Interviewer: What are we starting from?

Designer: A 94-residue helical minibinder and its target, the papillomavirus protein E6. Nothing here is measured in a lab: the structures and the verdict on each mutant are computed predictions.

Interviewer: Here are the sequences.

Target: MERLLPHNLEDYCRVFAISFFEIRMPCLFCKFTVPTVDLASFHCKQLRLVWRDSACFACCGKCIRLLAKHEFDHYCICVCKGTTLEHLCKKDLASVIVRCVECLSLLDFAEKLYCDRKGLPFYLVRTHWRNCCRNCLRKDDWEQCEY

Starting binder: MMDLDEFIRYLRRLAAGEADGEEKRAIQEFFYEFFNEPSSLSEEAREILQKIKEIVRENPDISLEELEEEVDKILMEIFKNPENEEAYDDLLDQ

Predicted complex (target, then binder):
């Protein structure tokens, strides 16, 4: 039954009695084995494991980023400010689920507030809100760290 | 088992004549495991693998960065398949 199939890596390890580092899991899209660091990232992003014909899939970092780009390029419906977002969702900004447009990481409240104050628009991609996480915002400025 | 990034690095080194015997063996073991797994994955993965091999064969001096860009193009074609549209929602199921 569906309740017996784990949909996150913590439950997967518990159900199958293996350690996280013993997991050998293919990527849903490229089908290559997902590296351990990417499995950890997948878990931290709270992405769901996908089951197809008794096989379990995660998603590697490369496919996550390319998928995010594909979805944005093809299914972005509109953009808006944080105040408009709150009005449309009938929720305050802290309560609205927003993921990164580049890596699908969940944005915390500080990240959402930063985006709003900097004038970075919130994108509606299919039915999901997107903006930029702090890590992706800082990629281009890495070389300009205080050191 | 080799992940995709390791495979790309080893294949580029193999085509450039830089791979040692251990690296060649790792690639051969990857092929064996990948295509002999009792899994519905082998056909799709085989197609991706063959496309990557063809790029490297046709461009033996390709840089790692250029090869990664070509692999990105191959992977982007996967998302055009209607069968994969449900996968996005399944991953995010919020």
């Amino acid at each position: 039954m569906e309740r017996l199939l784990p949909h996150n890596l913590e439950d997967y390890c518990r159900v199958f009695a293996i350690s996280f580092f013993e997991i050998r899991m293919p990527c849903l899209f490229c089908k290559f084995t997902v590296p351990t660091v990417d499995l950890a990232s997948f878990h931290c992003k709270q992405l769901r494991l996908v089951w197809r014909d008794s096989a379990c899939f995660a998603c590697c970092g490369k496919c996550i980023r390319l998928l995010a780009k594909h979805e944005f390029d093809h299914y972005c419906i509109c953009v808006c400010k944080g105040t408009t977002l709150e009005h449309l969702c009938k929720k305050d900004l802290a309560s609205v689920i927003v993921r990164c447009v580049e890596c699908l990481s969940l944005l915390d409240f500080a990240e959402k507030l930063y985006c709003d104050r900097k004038g970075l628009p919130f994108y509606l991609v299919r039915t999901h809100w997107r903006n930029c996480c702090r890590n992706c915002l800082r990629k281009d400025d890495w070389e300009q760290c205080e050191y | 088992m080799m992940d995709l990034d390791e495979f790309i690095r080893y294949l580029r080194r193999l085509a450039a004549g830089e791979a040692d015997g251990e690296e060649k063996r790792a690639i051969q073991e990857f092929f064996y495991e990948f295509f002999n797994e009792p899994s519905s994955l082998s056909e799709e993965a085989r197609e991706i693998l063959q496309k990557i091999k063809e790029i490297v064969r046709e461009n033996p001096d390709i840089s790692l960065e250029e090869l990664e860009e070509e692999v990105d193009k191959i992977l982007m074609e996967i998302f055009k398949n209607p069968e994969n549209e449900e996968a996005y929602d399944d991953l995010l199921d919020q």

How does the binder sit?

Designer: Its Leu4, Phe30, Ile48 and Leu49 gather around target Phe32, on an exposed loop. Its fourth helix lies along target Lys62, Leu66 and His70, and its fifth runs past target Phe29 toward several arginines. This design is our first template, the best so far, against which a mutant is judged.

Interviewer: Binder Phe79 rests against target Phe29, Leu66, Leu67 and His70. True or false: F79W would boost predicted affinity.

Designer: False; predicted affinity goes down. Tryptophan reaches the same four residues, but a backbone hydrogen bond to target His70 disappears. The larger ring may sit less comfortably in this mostly nonpolar patch.

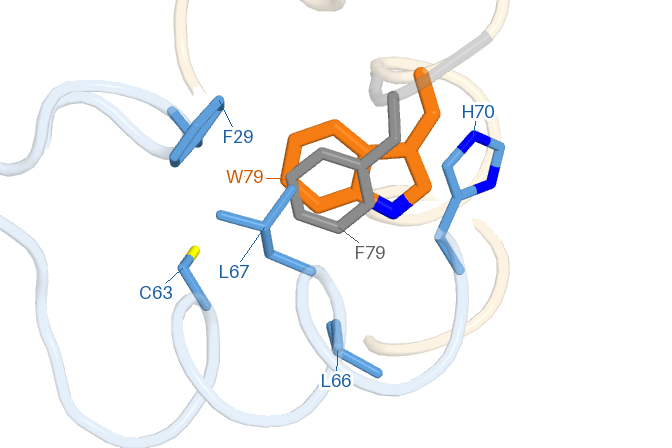
F79W beside target Phe29, Leu66, Leu67 and His70, with the old side chain gray, the new one orange and target residues blue. In every panel, a dashed line is a polar contact in that particular model; the description keeps to bonds found in a majority of the models.

Interviewer: Binder Asp3 touches target Pro35, while binder Glu37 has no steady partner. Can D3T/E37M out-bind the template?

Designer: Yes, it is predicted to. Thr3 still touches target Pro35, and Met37 finds no steady contact. Nearby, binder Met1 and Met2 gain backbone hydrogen bonds to target Thr33, and binder Leu4 reaches target Lys62. The binder's N-terminus seems to settle more closely, though neither swap can take the credit alone. Both enter the template.

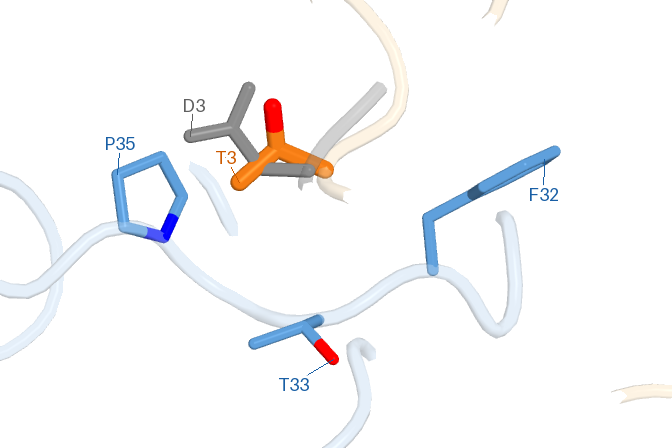
D3T with target Phe32, Thr33 and Pro35.

Interviewer: Binder Leu4 now contacts target Cys30, Phe32 and Lys62, and binder Glu44 forms a salt bridge with target Lys31. Is L4D/E44P an upgrade?

Designer: No, more of a sidegrade in the prediction. Asp4 has no steady contact, Pro44 touches target Lys31 without the bridge, and the hydrogen bonds to target Thr33 go. The pose shifts, bringing binder Leu41 and Ala45 onto target Phe32, which may compensate. The template stays.

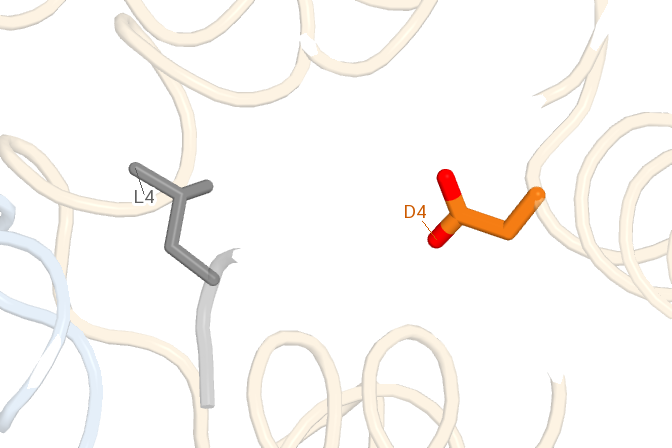
L4D, with the old binder laid onto the new pose and no target residue close enough to draw.

Interviewer: Binder Asp72 pairs with target Lys62 and leans on target Leu66. Were the binder to carry D72P, how would it fare?

Designer: Likely far worse than the template. Proline only grazes target Lys62, Cys63 and Leu66, and the salt bridge between binder Glu44 and target Lys31 is lost too. Proline lacks the backbone NH that a helix needs, so it probably disturbs the fourth helix as well as removing a charge pair.

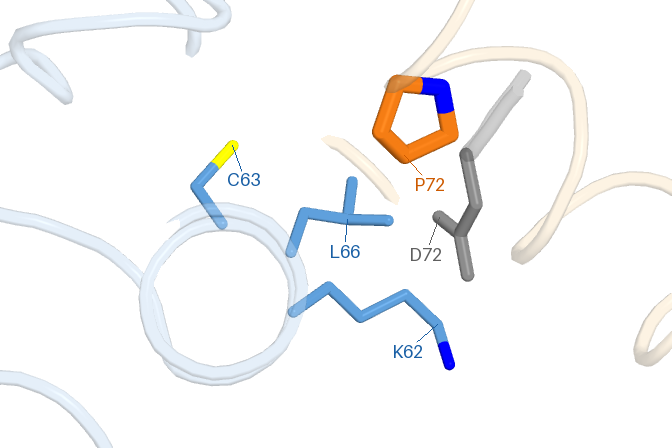
D72P near target Lys62, Cys63 and Leu66, with the old binder laid onto the new pose.

Interviewer: Binder Asn84 and Ala87 both touch target Phe29. Would N84Q/A87D change predicted binding?

Designer: No, it is essentially no different. Asp87 contacts target Leu28 and Phe29 and forms a salt bridge with target Arg52, while Gln84 only brushes target Phe29. An exposed salt bridge competes with water, so it may add little. Neither swap is kept.

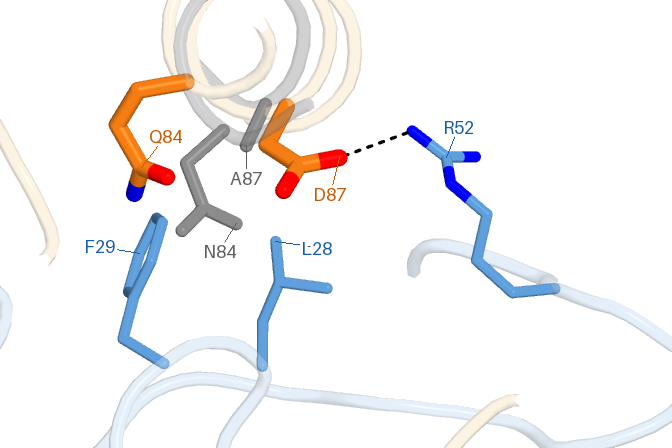
N84Q/A87D with target Leu28, Phe29 and Arg52.

Interviewer: Binder Ser40 just skims target Asp53, and binder Phe79 covers target Phe29, Leu66, Leu67 and His70. Tell me whether S40R/F79N leaves binding better or worse.

Designer: Worse, by prediction. Arg40 gains a salt bridge with target Asp53, but Asn79 keeps only target Phe29, and binder Leu75 and Met76 also lose contacts. I suspect the small polar side chain leaves the patch underfilled, although the two swaps aren't separated. Together with the tryptophan result, that suggests phenylalanine is a good size here.

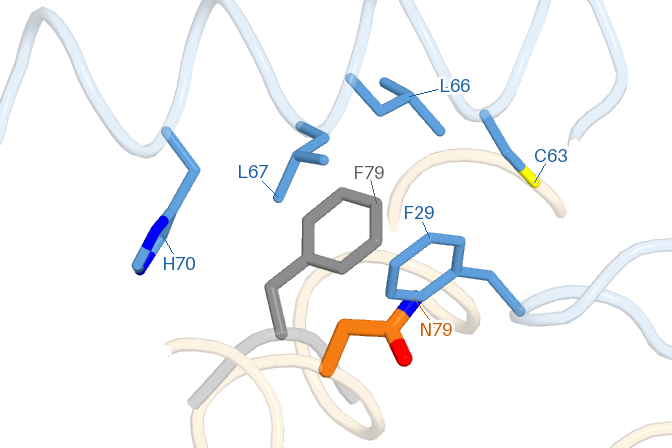
F79N with target Phe29, Leu66, Leu67 and His70.

Interviewer: Binder Phe34 touches target Phe32. Binder Tyr88 lies against target Leu67, Glu71 and Arg126 and hydrogen-bonds to target Arg130. True or false: F34E/Y88K would raise predicted affinity.

Designer: False; it stays level in the model. Glu34 has no steady partner. Lys88 touches target Phe29 and Leu67 and pairs with target Glu71, but also sits near the like charge of target Arg126. Attraction and repulsion may roughly cancel. The template is unchanged.

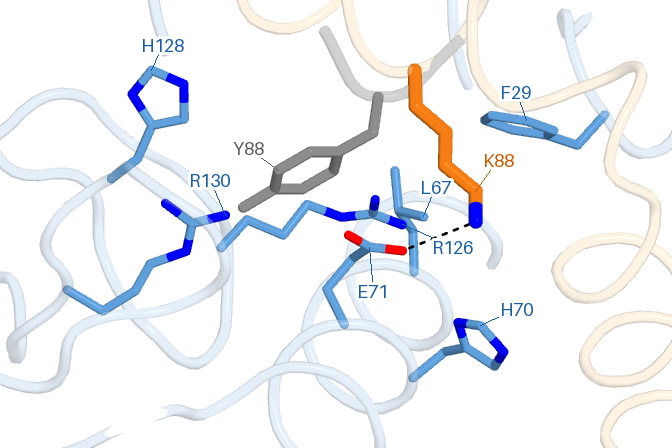
Y88K among target Phe29, Leu67, Glu71, Arg126 and Arg130.

Interviewer: Binder Glu85 lightly touches target Tyr75 and Arg126. Binder Leu91 nestles against target Phe29, Phe42 and Val50, with a backbone hydrogen bond to target Arg48. Can E85I/L91I out-bind the template?

Designer: No, the prediction is a tie. Ile85 only grazes target Arg126. Ile91 keeps the backbone bond and target Val50, trading the two phenylalanines for target Cys59. That hydrophobic site seems to accept either shape. We keep the template.

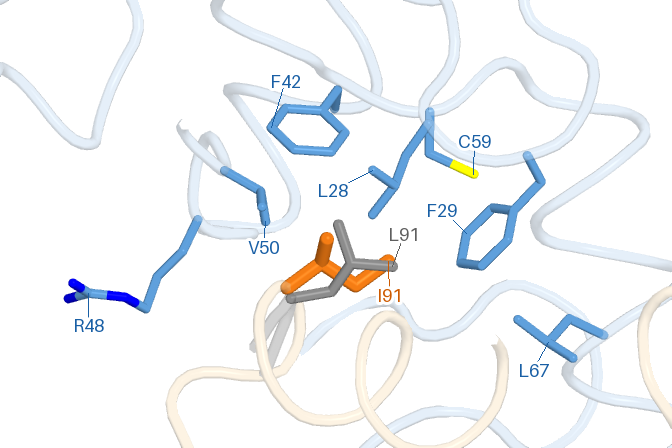
L91I with target Phe29, Phe42, Arg48, Val50 and Cys59.

Interviewer: Binder Glu44 pairs with target Lys31, and binder Leu75 sits among target Cys30, Lys62, Cys63 and Leu66. Is E44R/L75M an upgrade?

Designer: No, a predicted downgrade. Arg44 puts a positive charge beside target Lys31, and Met75 loses both target cysteines. Either could hurt. The mutant with Pro44 tied without that salt bridge, so repulsion or the looser methionine fit seems likelier than the missing bridge alone.

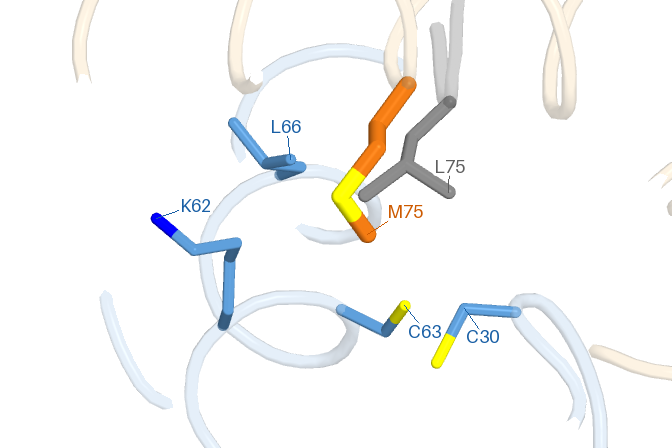
L75M with target Cys30, Lys62, Cys63 and Leu66.

Interviewer: Back to binder Leu4, against target Cys30, Phe32 and Lys62. How would a binder carrying L4H fare?

Designer: Likely far worse than the template. His4 keeps target Phe32 and Lys62 but loses Cys30. Binder Met1 loses its bond to target Thr33, and binder Thr3 leaves target Pro35. A polar ring may fit badly here, yet the mutant with Asp4 shed those contacts too and tied. The contacts don't explain the size of this drop.

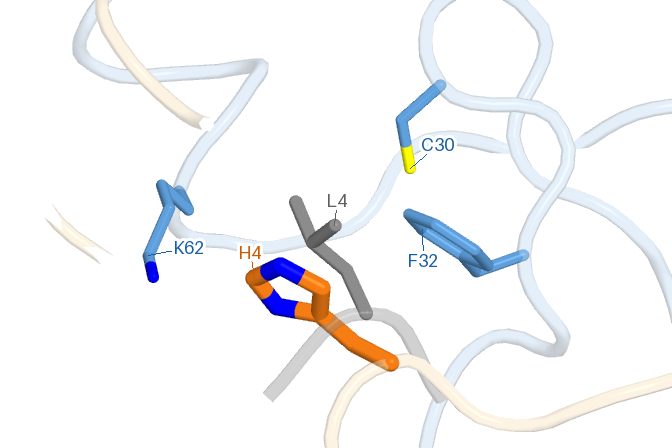
L4H with target Cys30, Phe32 and Lys62.

Interviewer: Binder Leu41 lies against target Phe57. Would L41Q alter predicted binding?

Designer: No, hardly at all. Gln41 still touches target Phe57. Glutamine's methylene groups can rest on an aromatic ring, so this contact may not need a fully hydrophobic residue. The template keeps leucine.

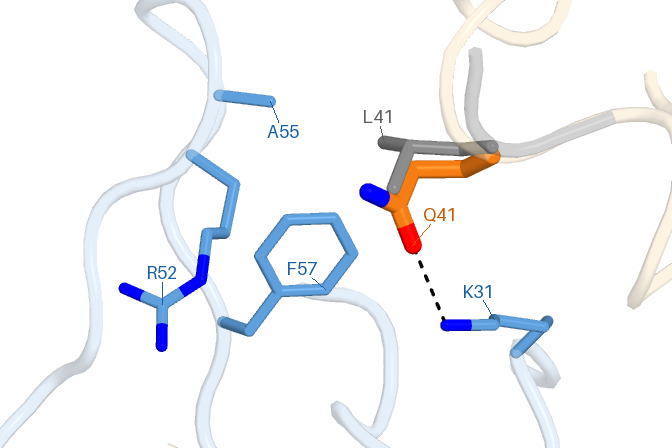
L41Q near target Lys31, Arg52, Ala55 and Phe57.

Interviewer: Binder Phe34 contacts target Phe32. Does F34I leave binding better or worse?

Designer: Neither; predicted binding looks about equal. Ile34 leaves target Phe32 and merely brushes target Lys31. The mutant with Glu34 also tied, so this aromatic contact appears dispensable. The swap is set aside.

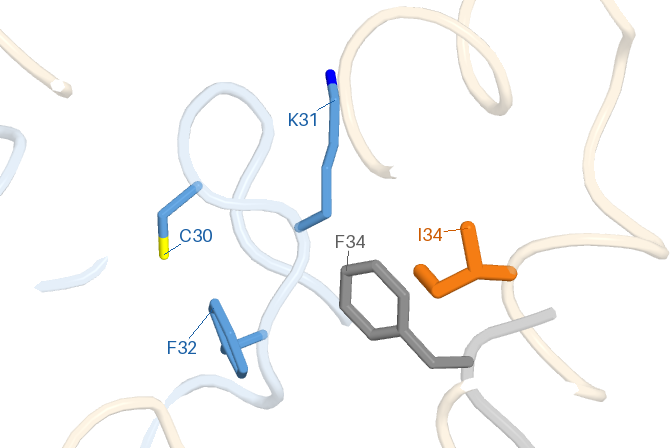
F34I with target Cys30, Lys31 and Phe32.

Interviewer: Binder Glu44 has its salt bridge to target Lys31, and binder Ala87 touches target Phe29. True or false: E44N/A87L would boost predicted affinity.

Designer: False; predicted affinity holds level, and the template stands. Asn44 has no steady contact. Leu87 reaches target Leu28 and Phe29, while binder Leu91 comes off that phenylalanine. The extra bulk may just redistribute the packing, and again the bridge looks optional.

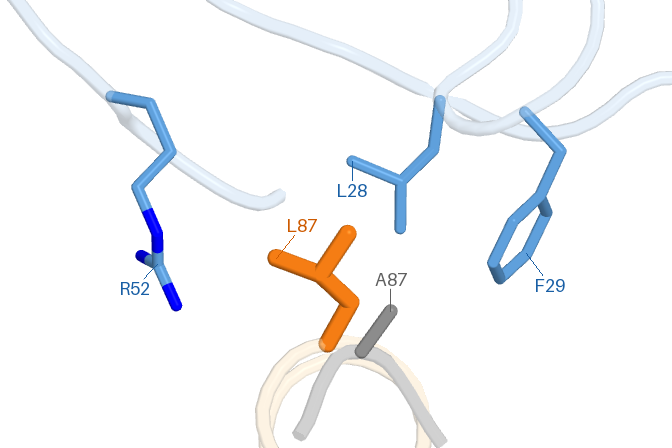
A87L with target Leu28, Phe29 and Arg52.

Interviewer: Binder Phe30 touches target Phe32, and binder Tyr88 spans target Leu67, Glu71, Arg126 and Arg130. Can F30W/Y88N out-bind the template?

Designer: No, it is predicted to fall short. Trp30 has no steady target contact. Asn88 touches target Leu67 and hydrogen-bonds to target Glu71, but reaches neither arginine. Tryptophan may be too bulky, or asparagine too small and polar; this pair can't tell us which.

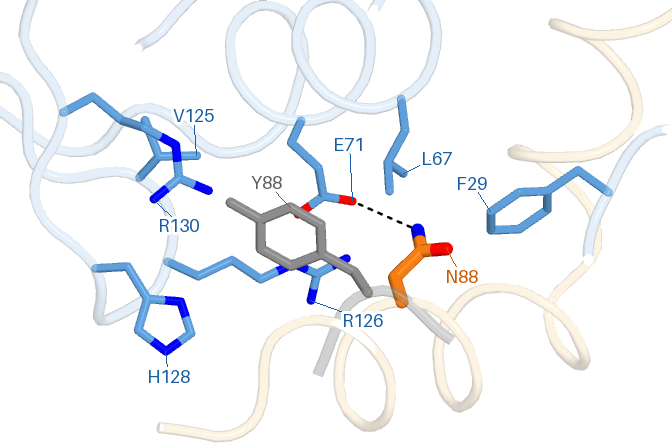
Y88N with target Leu67, Glu71, Arg126 and Arg130.

Interviewer: Take binder Phe30 alone, with its contact to target Phe32. Is F30L an upgrade?

Designer: Yes, a predicted upgrade, and it joins the template. Leu30 keeps the contact with target Phe32. Elsewhere, binder Leu41 gains target Lys31, and binder Glu85 forms a salt bridge with target Arg126. A smaller hydrophobic side chain may let the helices settle better around the target loop, though that is an inference.

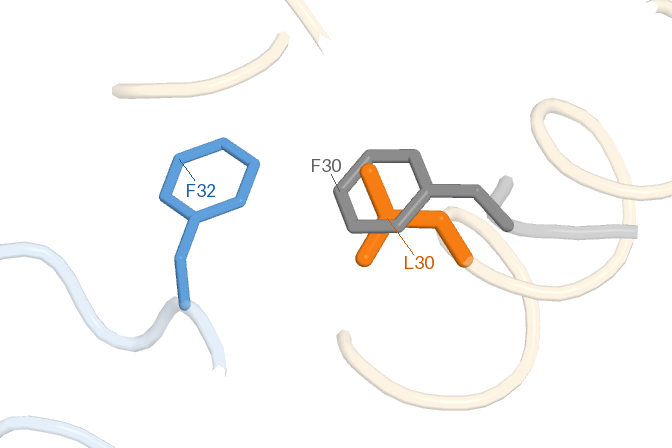
F30L beside target Phe32.

Interviewer: Binder Pro38 touches target Asp53, and binder Gln94 skims target Ile97 and Arg99. With P38H/Q94M, how would the binder fare?

Designer: Likely worse than the new template. His38 moves to target Lys31, and Met94 to target Gln46. Binder Leu30 loses target Phe32, while binder Phe34 and Leu41 lose target Lys31. Proline may have been holding its loop in a useful shape, but the other swap could contribute.

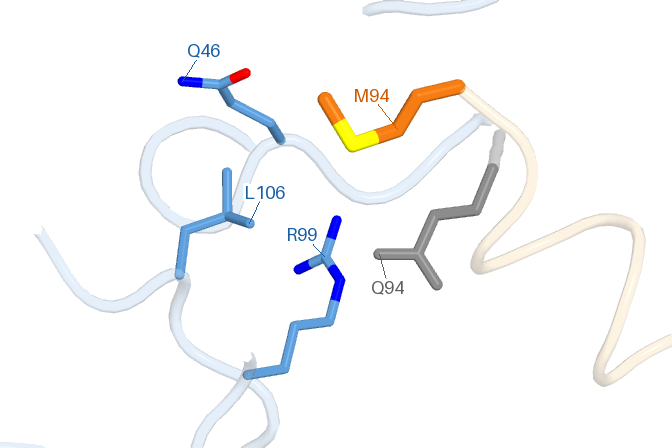
Q94M with target Gln46, Arg99 and Leu106, the old binder laid onto the new pose.

Interviewer: Binder Tyr88 still contacts target Leu67, Glu71, Arg126 and Arg130. Would Y88I make any difference to predicted binding?

Designer: No, essentially none. Ile88 gives up the polar partners and sits against target Phe29 and Leu67, while binder Leu92 gains target Leu104 and a backbone hydrogen bond to target Arg99. Tyrosine stays, but its hydrogen bond is evidently replaceable. Like lysine, isoleucine may offer enough nonpolar surface to compensate.

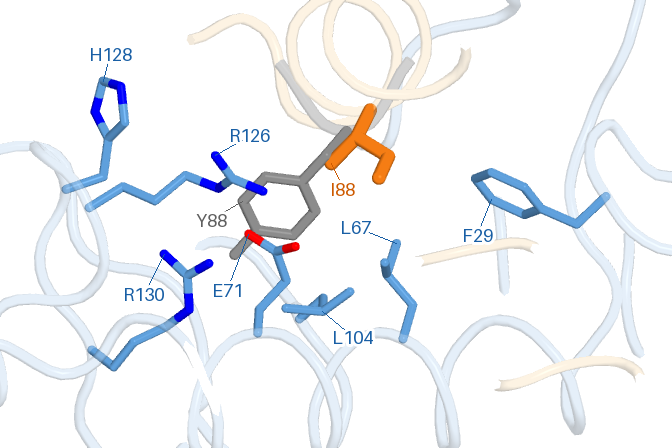
Y88I with target Phe29, Leu67, Glu71, Arg126 and Arg130.

Interviewer: Binder Asp72 pairs with target Lys62 and touches Leu66; binder Asp90 pairs with target Arg52 and touches Val50. Tell me whether D72N/D90E makes binding better or worse.

Designer: Neither; the prediction is about equal, so both aspartates stay. Asn72 hydrogen-bonds to target Lys62 and still touches Leu66, and Glu90 preserves both contacts. Charge seems optional at binder position 72, which supports backbone disruption as the trouble with proline.

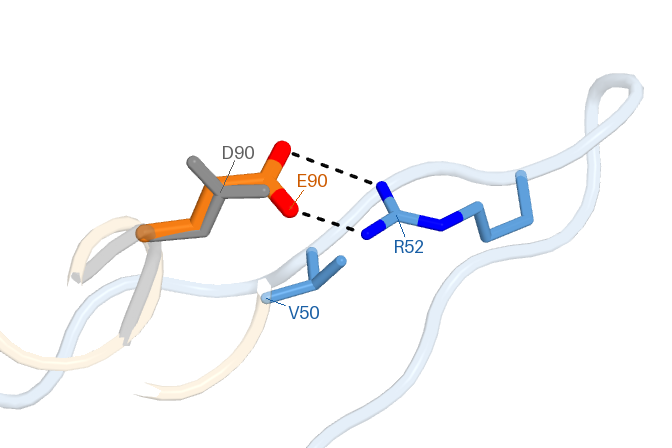
D90E with target Val50 and Arg52.

Interviewer: Which design comes out best overall?

Designer: The one carrying D3T/F30L/E37M. It is predicted to bind far better than the start, with a confidently modelled interface.

Final binder: MMTLDEFIRYLRRLAAGEADGEEKRAIQELFYEFFNMPSSLSEEAREILQKIKEIVRENPDISLEELEEEVDKILMEIFKNPENEEAYDDLLDQ

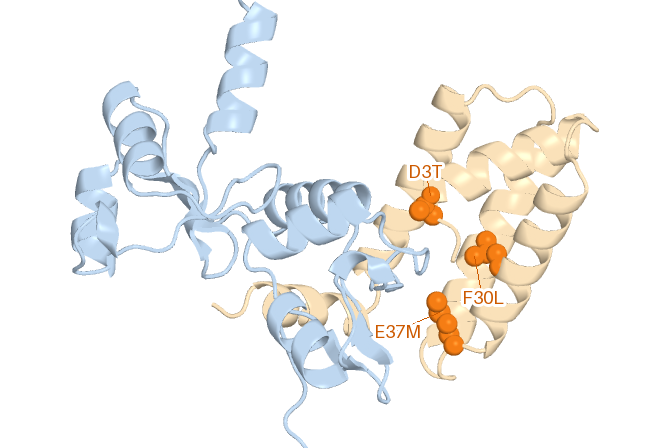
The final complex, with the target pale blue, the binder pale orange and the side chains changed from the start as orange spheres.

Interviewer: So what does this target want from a binder?

Designer: The predictions favor well-fitted hydrophobic side chains around two target phenylalanines. Near target Phe32, they favor leucine at binder positions 4 and 30, with the N-terminal backbone bonded to target Thr33. That bonding arrived with Thr3 and Met37 together. Across target Phe29 and the helix bearing Leu66, they favor binder Phe79 and probably Leu75. Binder position 91 takes leucine or isoleucine, and 88 seems to want some nonpolar bulk against target Leu67.

A polar partner at binder position 72 suits target Lys62, and an acid at 90 suits target Arg52. Binder positions 34, 41 and 87 look tolerant, and adding a salt bridge is no guarantee of a predicted gain.

The predictions argue against binder Pro72, His4 and Trp79. Less certainly, since these came in paired swaps, they disfavor asparagine at 79 or 88, tryptophan at 30, a positive charge facing target Lys31, and replacing binder Pro38.